Designing a minibinder against a PemK-like, MazF-like toxin

How can a small protein cover exposed hydrophobic side chains while accommodating the charged and polar groups around them? That is the problem posed by this site on a PemK-like, MazF-like toxin of a type II toxin-antitoxin system from Bacteroidia. Isoleucines, prolines and aromatic rings share the surface with aspartates, amides and an arginine-rich stretch. Burying nonpolar surface is generally favorable, but a polar group that gives up water needs a partner in return.

Target sequence: MYTPGNILYFTPFYFPDGGKVKNKYFIVLATSPENTLIATLPTSKDHIPAQIEKSHGCIDLPDINFNCYYFEAQKPITDEGRGFPLETYIYGPQVALFDKCKFKNLYSVQEIDYEIVGKLLEPEFVAIINCIKNSRTVKRKIRRALGATFKG

Starting sequence of the 91-residue binder: ETAEEKLVKKLAKRVLAEEFDIEESDVEVLDLKFVKKYGVYVVTVRLNDDPNNIYKVSLWEVDGEWVATGVIVNDDDDDDGYGIDPKPVSQ

Predicted complex (target, then binder):
Amino acid sequence: MYTPGNILYFTPFYFPDGGKVKNKYFIVLATSPENTLIATLPTSKDHIPAQIEKSHGCIDLPDINFNCYYFEAQKPITDEGRGFPLETYIYGPQVALFDKCKFKNLYSVQEIDYEIVGKLLEPEFVAIINCIKNSRTVKRKIRRALGATFKG
Amino acid sequence: ETAEEKLVKKLAKRVLAEEFDIEESDVEVLDLKFVKKYGVYVVTVRLNDDPNNIYKVSLWEVDGEWVATGVIVNDDDDDDGYGIDPKPVSQ
Repeated sequence: MYTPGNILYFTPFYFPDGGKVKNKYFIVLATSPENTLIATLPTSKDHIPAQIEKSHGCIDLPDINFNCYYFEAQKPITDEGRGFPLETYIYGPQVALFDKCKFKNLYSVQEIDYEIVGKLLEPEFVAIINCIKNSRTVKRKIRRALGATFKG
Repeated sequence: ETAEEKLVKKLAKRVLAEEFDIEESDVEVLDLKFVKKYGVYVVTVRLNDDPNNIYKVSLWEVDGEWVATGVIVNDDDDDDGYGIDPKPVSQ
């Protein structure tokens, strides 16, 4: 279930800081032999500068230190034709490391703790990885791990 | 210096102060630029207690609300690197 390109939906997601729980989509980008997940919690919050025209895909503007992968609402992105219900954003700084063992223990029962929404189509997944792995807004440890994993 | 430029400098200090749990007075503004193509201010700052690291904070207005993001500029092999999620900044 923690396979690169899988989209999970947690009901609810428990934030590490102990904040208010909520349902969240979770996109797996990579896994490691050391039980580490590289993943992100995409958001529906539009924080793109107003002068930038939004187009589905990568928005990378190094001059202003901005990086985002934008999903059009309801555009099919999975192998079963599913999309996000709302306009959805991955901001580069939101890509994080998670402990796979802790996640398996915390979210242990499919259809109760989580749902597998689907697997990203290969062109979409590759576009997301390329958008994130080369951005200075993404933590260096994560850029290095993605670069090693998806180099070839 | 315009009133908006003064506000942007203050908000940039607040972003880093909140991020590092320090006082706004512990953040020094080194430069401010307006990138007209995108409508974005880029503020270059330094932390008084970490003078070897330079940060850039980008700020822009969305629907009457200031949004900020930021990065460390002199990122090297011994540093974890750093990015701040785009998010609203309270005035």

All structures and binding changes here are computed rather than measured, and reflect how a structure prediction model judges each interface. Each mutant is made from the working design, the best one so far, and every edit is in the binder.

1. Next to the working design, the mutant with Lys56→Phe, Asp75→Phe and Asp78→Asn is predicted to bind about equally well. Loop residue Asp75 forms salt bridges with target Arg140 and Arg143, whereas phenylalanine finds no lasting contact. On the binder's strands, position 56 still only grazes target Asn65, and Asn78 brushes target Arg140. Binder Asp76 loses a backbone hydrogen bond, but Gly81 and Gly83 gain bonds to the backbone of target Arg140 and Thr137, which may compensate. The edits are dropped.

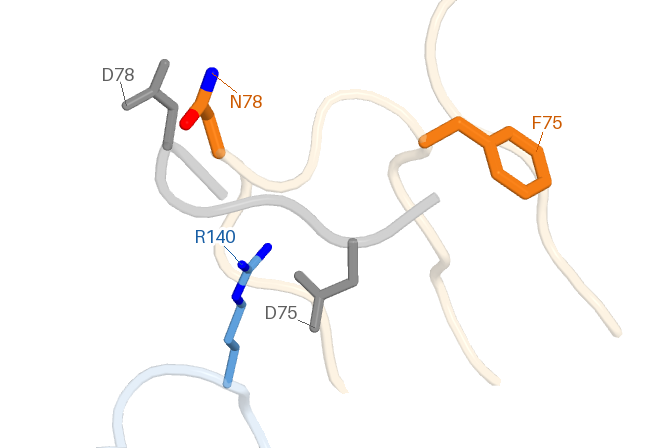
Asp75→Phe and Asp78→Asn near target Arg140, with the old binder laid onto the new pose, old side chains in gray, new ones in orange and the target in blue. Dashes in these pictures mark polar contacts in a single prediction; a bond that most other predictions lack is treated as absent in the text.

2. Against the target, the mutant with Asp79→Tyr and Lys87→Tyr performs better than the working design in the prediction. On the fifth strand, Asp79 offers a backbone hydrogen bond to target Arg140; Tyr79 instead lies against target Arg136 and bonds through its backbone to target Arg143. Loop position 87 skims target His47 either way, and binder Asp75 stops resting on target Arg140. Aromatic rings suit arginine's flat guanidinium group, a plausible source of the gain, though neither edit is tested alone. Both are carried forward.

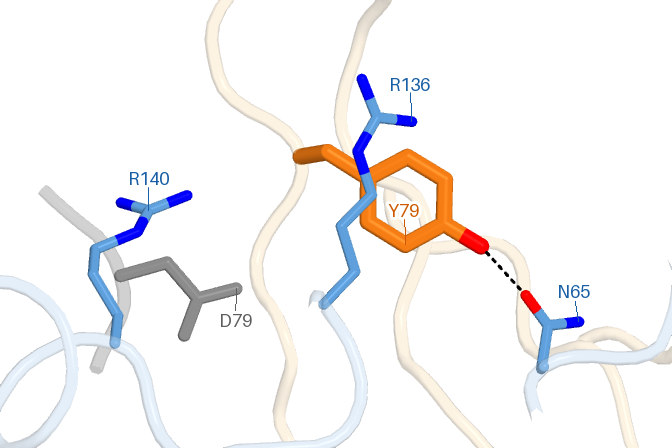
Asp79→Tyr with target Asn65, Arg136 and Arg140, the old binder laid onto the new pose.

3. Together, Lys37→Leu and Asp78→Asn push predicted binding downward. Loop position 37 hardly reaches target Gln51 with either side chain. Asp78, however, now forms salt bridges with target Arg140 and Arg144, and asparagine leaves only a backbone hydrogen bond to Arg140. The lost charge probably matters, which would also explain why the same edit is tolerated in the first mutant, where there are no such bridges to lose. Neither edit is kept.

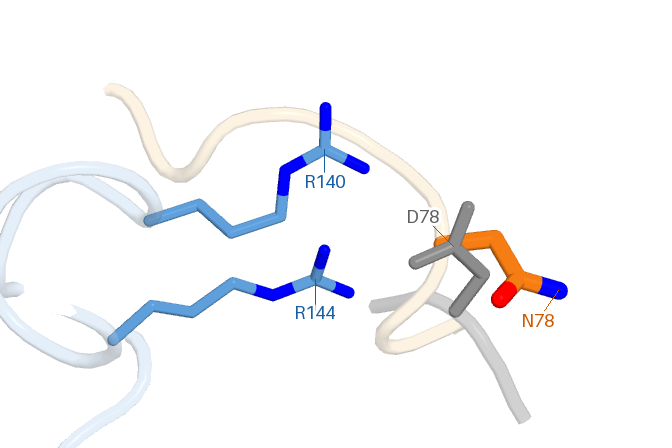
Asp78→Asn with target Arg140 and Arg144.

4. The Pro88→Leu mutant is expected to keep roughly the affinity of the working design. This loop proline rests against target His47, while leucine makes only glancing contact. Binder Trp60 also loses its hydrogen bond to that histidine's backbone. Neither interaction seems decisive here, and Pro88 stays.

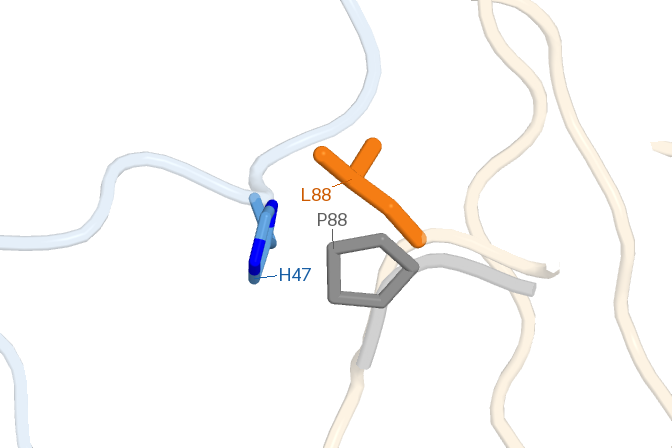
Pro88→Leu beside target His47.

5. Predicted binding after Tyr38→His, Val62→Ile and Pro86→Leu is about unchanged. In its loop, His38 preserves tyrosine's contacts with target Ile52, Leu61 and Ile64 and adds a hydrogen bond to target Asp63. Ile62, on the third strand, settles against target His47. Leu86 gives up proline's hold on target His47 and Tyr91, and its loop neighbor Asp85 loses contact with target Pro93 and a hydrogen bond to target Gln94. Gains and losses may cancel, and the working design stands.

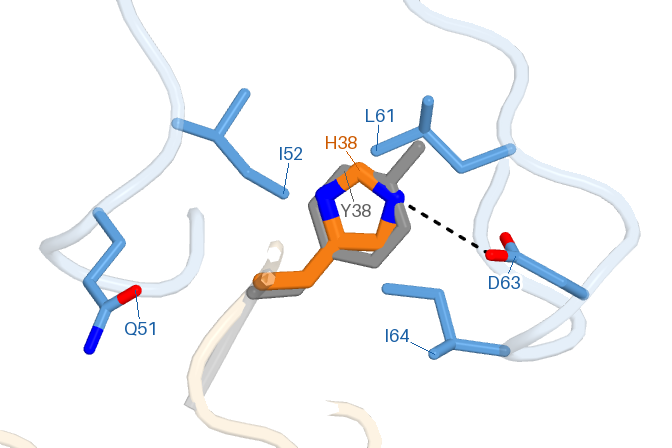
Tyr38→His among target Gln51, Ile52, Leu61, Asp63 and Ile64.

6. Compared with the working design, the Trp60→Tyr mutant binds about as well in the model. Both of these third-strand side chains hydrogen-bond to the backbone of target His47 and lie against target Pro49, although only tryptophan reaches target Phe66. A smaller aromatic ring with a hydrogen-bond donor appears sufficient. Trp60 is retained.

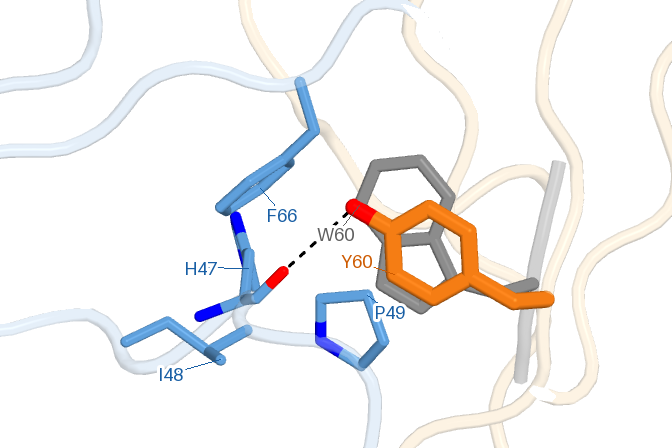
Trp60→Tyr with target His47, Ile48, Pro49 and Phe66.

7. The Ser58→Arg mutant is predicted to perform far worse against the target than the working design. From the third strand, serine hydrogen-bonds to the backbone of target Ile64. With arginine, the model cannot place the binder reliably, so there are no new contacts to interpret. A likely reason is that a long, charged side chain cannot fit where a small hydroxyl meets the target's main chain. Ser58 stays.

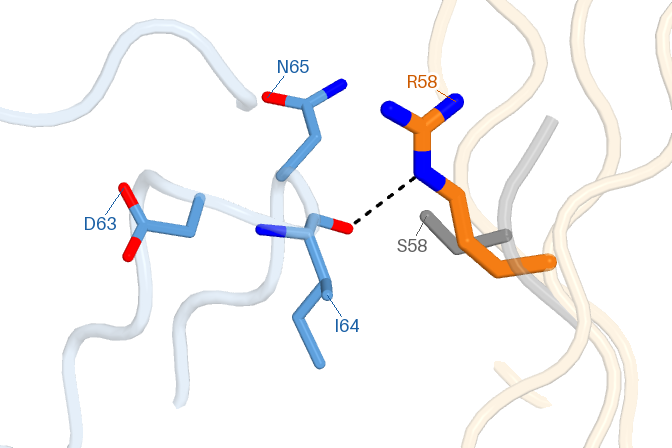
Ser58→Arg with target Asp63, Ile64 and Asn65.

8. Tyr38→Leu pushes computed binding sharply downward. Leucine still meets target Ile52 and Ile64 and adds a backbone hydrogen bond to target Gln51, but it loses target Leu61. Histidine keeps that contact in the fifth mutant, which suggests that this position needs the shape and reach of a flat ring more than hydrophobicity alone. The edit is discarded.

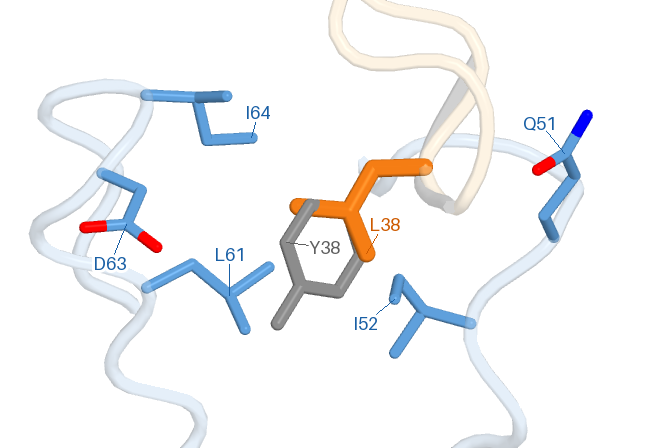
Tyr38→Leu among target Gln51, Ile52, Leu61, Asp63 and Ile64.

9. The mutant with Val42→Ala, Tyr79→Phe and Tyr87→Phe is expected to lose affinity. On the second strand, alanine falls short of target Ile64, which valine touches. Phe79 loses tyrosine's contacts with target Arg136 and Arg143 and merely brushes target Arg140. Phe87 drifts from target His47, as does the backbone of binder Pro86, breaking a hydrogen bond. Lost hydrophobic contact, the missing hydroxyls or both could be responsible. None of the edits is kept.

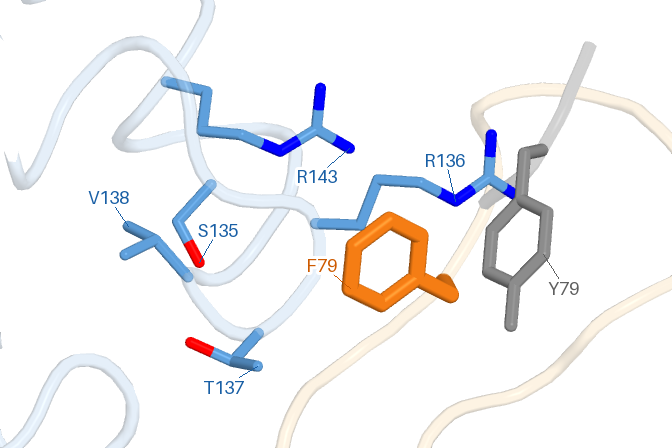
Tyr79→Phe with target Ser135, Arg136, Thr137, Val138 and Arg143, the old binder laid onto the new pose.

10. Modelled binding after Val71→Leu and Asp78→Trp is reduced. Val71, on the fourth strand, sits against target Asn65 and Thr137, and leucine holds neither despite its size. Trp78 trades the salt bridges to target Arg140 and Arg144 for faint contacts with the arginine cluster. Binder Ile72 picks up target Asn65 and binder Asp77 pairs with target Arg140, apparently without making up the difference. Both edits are dropped.

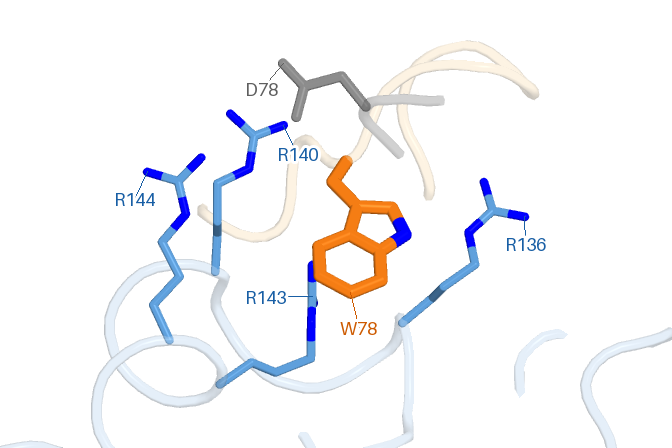
Asp78→Trp with target Arg136, Arg140, Arg143 and Arg144.

11. Next to the working design, the Val62→Lys mutant is predicted to bind better. Valine only skims target Asp46, His47 and Ile48. Lysine forms a salt bridge with Asp46, hydrogen-bonds to the backbone of Ile48 and lies along that residue, using both its charged tip and its hydrocarbon stem. This seems to outweigh the hydrogen bonds to target His47 lost by binder Trp60 and Pro86. Lys62 joins the working design.

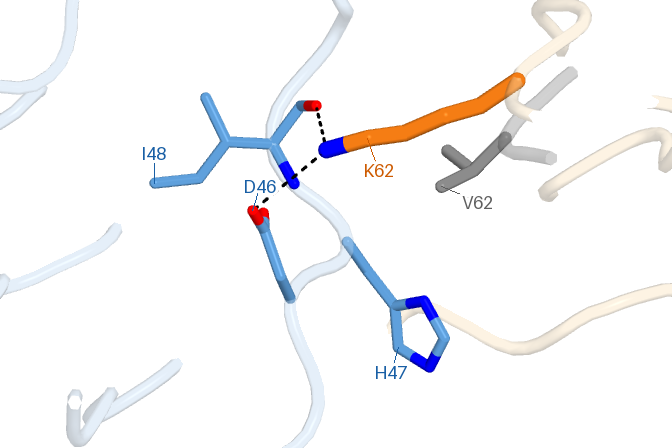
Val62→Lys with target Asp46, His47 and Ile48.

12. Against the target, the Val35→Glu mutant performs on par with the working design in the model. This first-strand position leans on target Ile64 before and after. Glutamate's methylene groups can presumably stand in for valine while its charge remains in water. Val35 is retained.

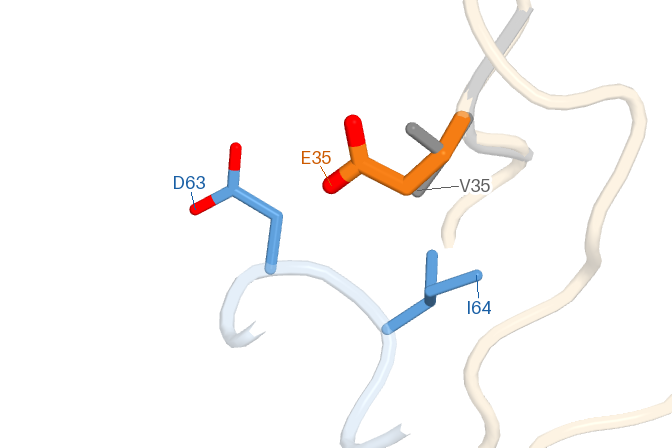
Val35→Glu with target Asp63 and Ile64.

13. Lys36→Thr leaves predicted binding basically where it is. Both residues make only passing contact with target Gln51 from their loop, so length and charge seem to count for little here. The edit is not carried forward.

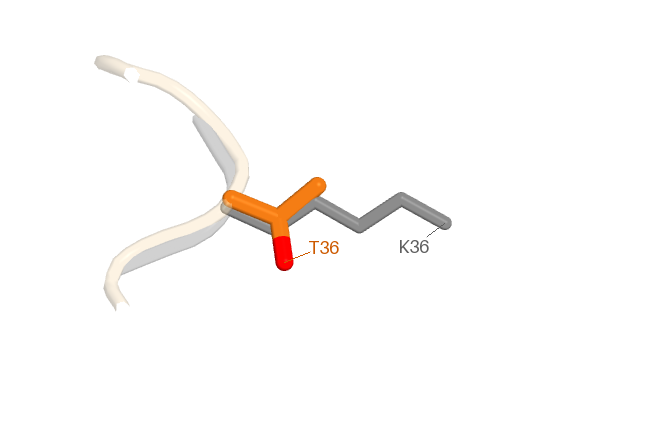
Lys36→Thr, with no target residue close enough to be drawn.

14. The Lys62→Gly mutant is expected to lose affinity for the target. Removing the side chain removes the salt bridge to target Asp46 and both the hydrogen bond and the packing with target Ile48. Binder Asp76 also loses its backbone bond to target Arg140. Together with the valine comparison, this suggests that lysine's own contacts supply the benefit. Lys62 stays.

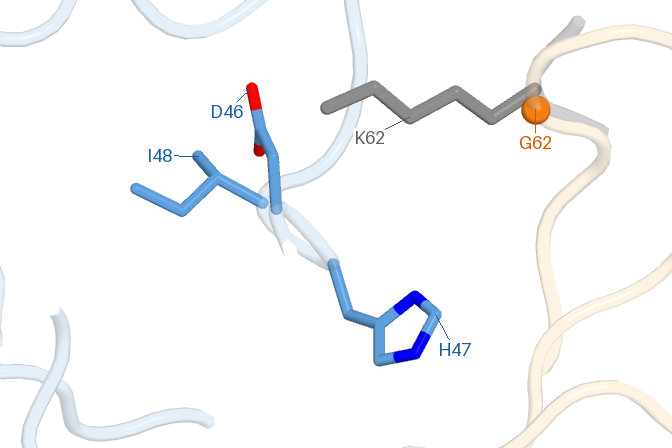
Lys62→Gly with target Asp46, His47 and Ile48.

15. Computed binding after Val40→Met, Val42→Ile and Asp77→Ala is greatly reduced. The larger second-strand residues keep the valines' partners: target Pro49 and Ile64 for position 40, and Ile64 for position 42. On the fifth strand, Ala77 loses a salt bridge to target Arg144 and only grazes target Arg140, while binder Val73 gains a backbone hydrogen bond to target Arg136. The missing charge or crowding around target Ile64 could explain the drop, but the effects cannot be separated. All three edits are discarded.

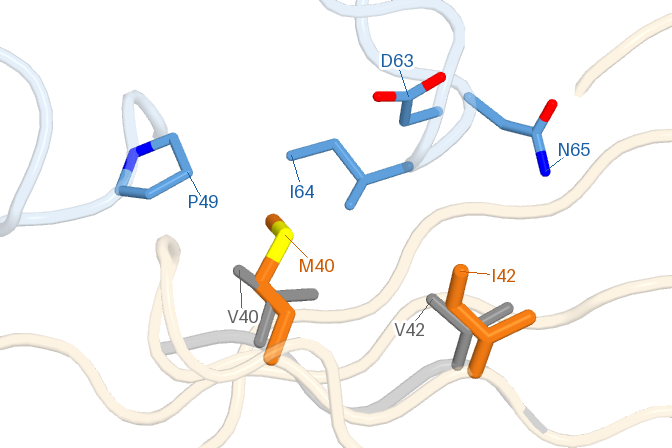
Val40→Met and Val42→Ile with target Pro49, Asp63, Ile64 and Asn65.

16. Compared with the working design, the Asp85→Ala mutant binds better in the prediction. This loop aspartate touches target Pro93 and Gln94 and hydrogen-bonds to the Gln94 backbone, whereas alanine simply rests against Gln94. The contacts alone do not explain the gain. One possibility is that partly burying a carboxylate costs more than its hydrogen bond returns. Ala85 is carried forward.

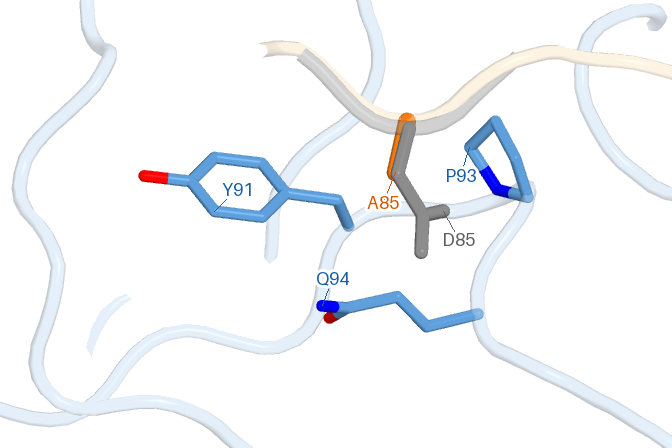
Asp85→Ala with target Tyr91, Pro93 and Gln94.

17. The mutant with Glu19→Arg, Gly39→Glu and Tyr82→Leu is predicted to outperform the working design. On the second strand, Glu39 lies against target Gln51 and hydrogen-bonds to it, where glycine scarcely reaches. Helix position 19 has no lasting target contact either way, and loop position 82 loses a faint one with target Lys139. Binder Asp78 regains a salt bridge to target Arg140, and binder Tyr79 exchanges a backbone bond to that arginine for packing and a hydrogen bond with target Arg136. Glu39 offers the most direct explanation, but no edit is isolated. All three are kept.

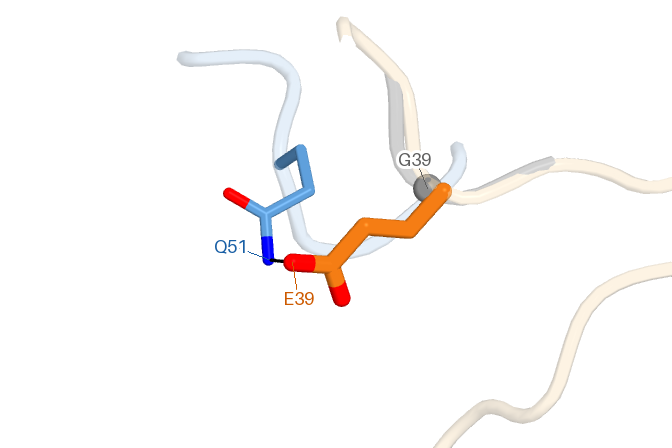
Gly39→Glu beside target Gln51.

18. The Ile84→Leu mutant is expected to keep about the same affinity. Either isomer sits in a loop just within reach of target Pro93, so moving the branch point probably changes little at the interface. Ile84 stays.

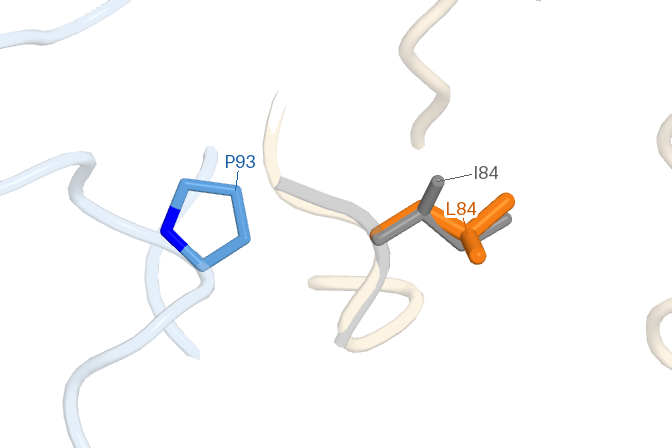
Ile84→Leu beside target Pro93.

The best design overall is the seventeenth mutant, which carries Glu19→Arg, Gly39→Glu, Val62→Lys, Asp79→Tyr, Tyr82→Leu, Asp85→Ala and Lys87→Tyr. It is predicted to bind far better than the starting design, and its interface is modelled with confidence.

Final sequence: ETAEEKLVKKLAKRVLAERFDIEESDVEVLDLKFVKKYEVYVVTVRLNDDPNNIYKVSLWEKDGEWVATGVIVNDDDDYDGLGIAPYPVSQ

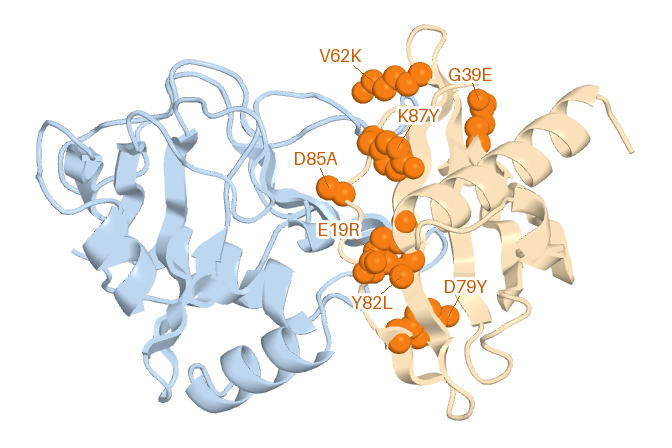
The whole final complex, with the target in pale blue, the binder in pale orange and the side chains that differ from the start as orange spheres.

For this target, the predictions favor a close-fitting cover over its Pro49, Ile52, Leu61 and Ile64, supplied by binder Val35, Tyr38, Val40, Val42 and Trp60. Position 38 appears to need a ring, position 60 accepts tyrosine, and position 35 tolerates glutamate. Beside them, the small binder Ser58 bonds to the target's backbone, and binder Val71 fits against target Asn65 and Thr137.

Around that patch, the predictions favor specific polar partners: lysine at binder position 62 for target Asp46, aspartates at 77, 78 and 80 toward the target's arginines, tyrosine at 79 for target Arg136, and possibly glutamate at 39 for target Gln51. Alanine is preferred to aspartate at 85. The clearest things to avoid in the binder are arginine at 58, leucine at 38 and the loss of lysine at 62. Resizing the valines at 40, 42 and 71, or removing an aspartate that is paired with a target arginine, also looks unfavorable, although that evidence comes from combined edits.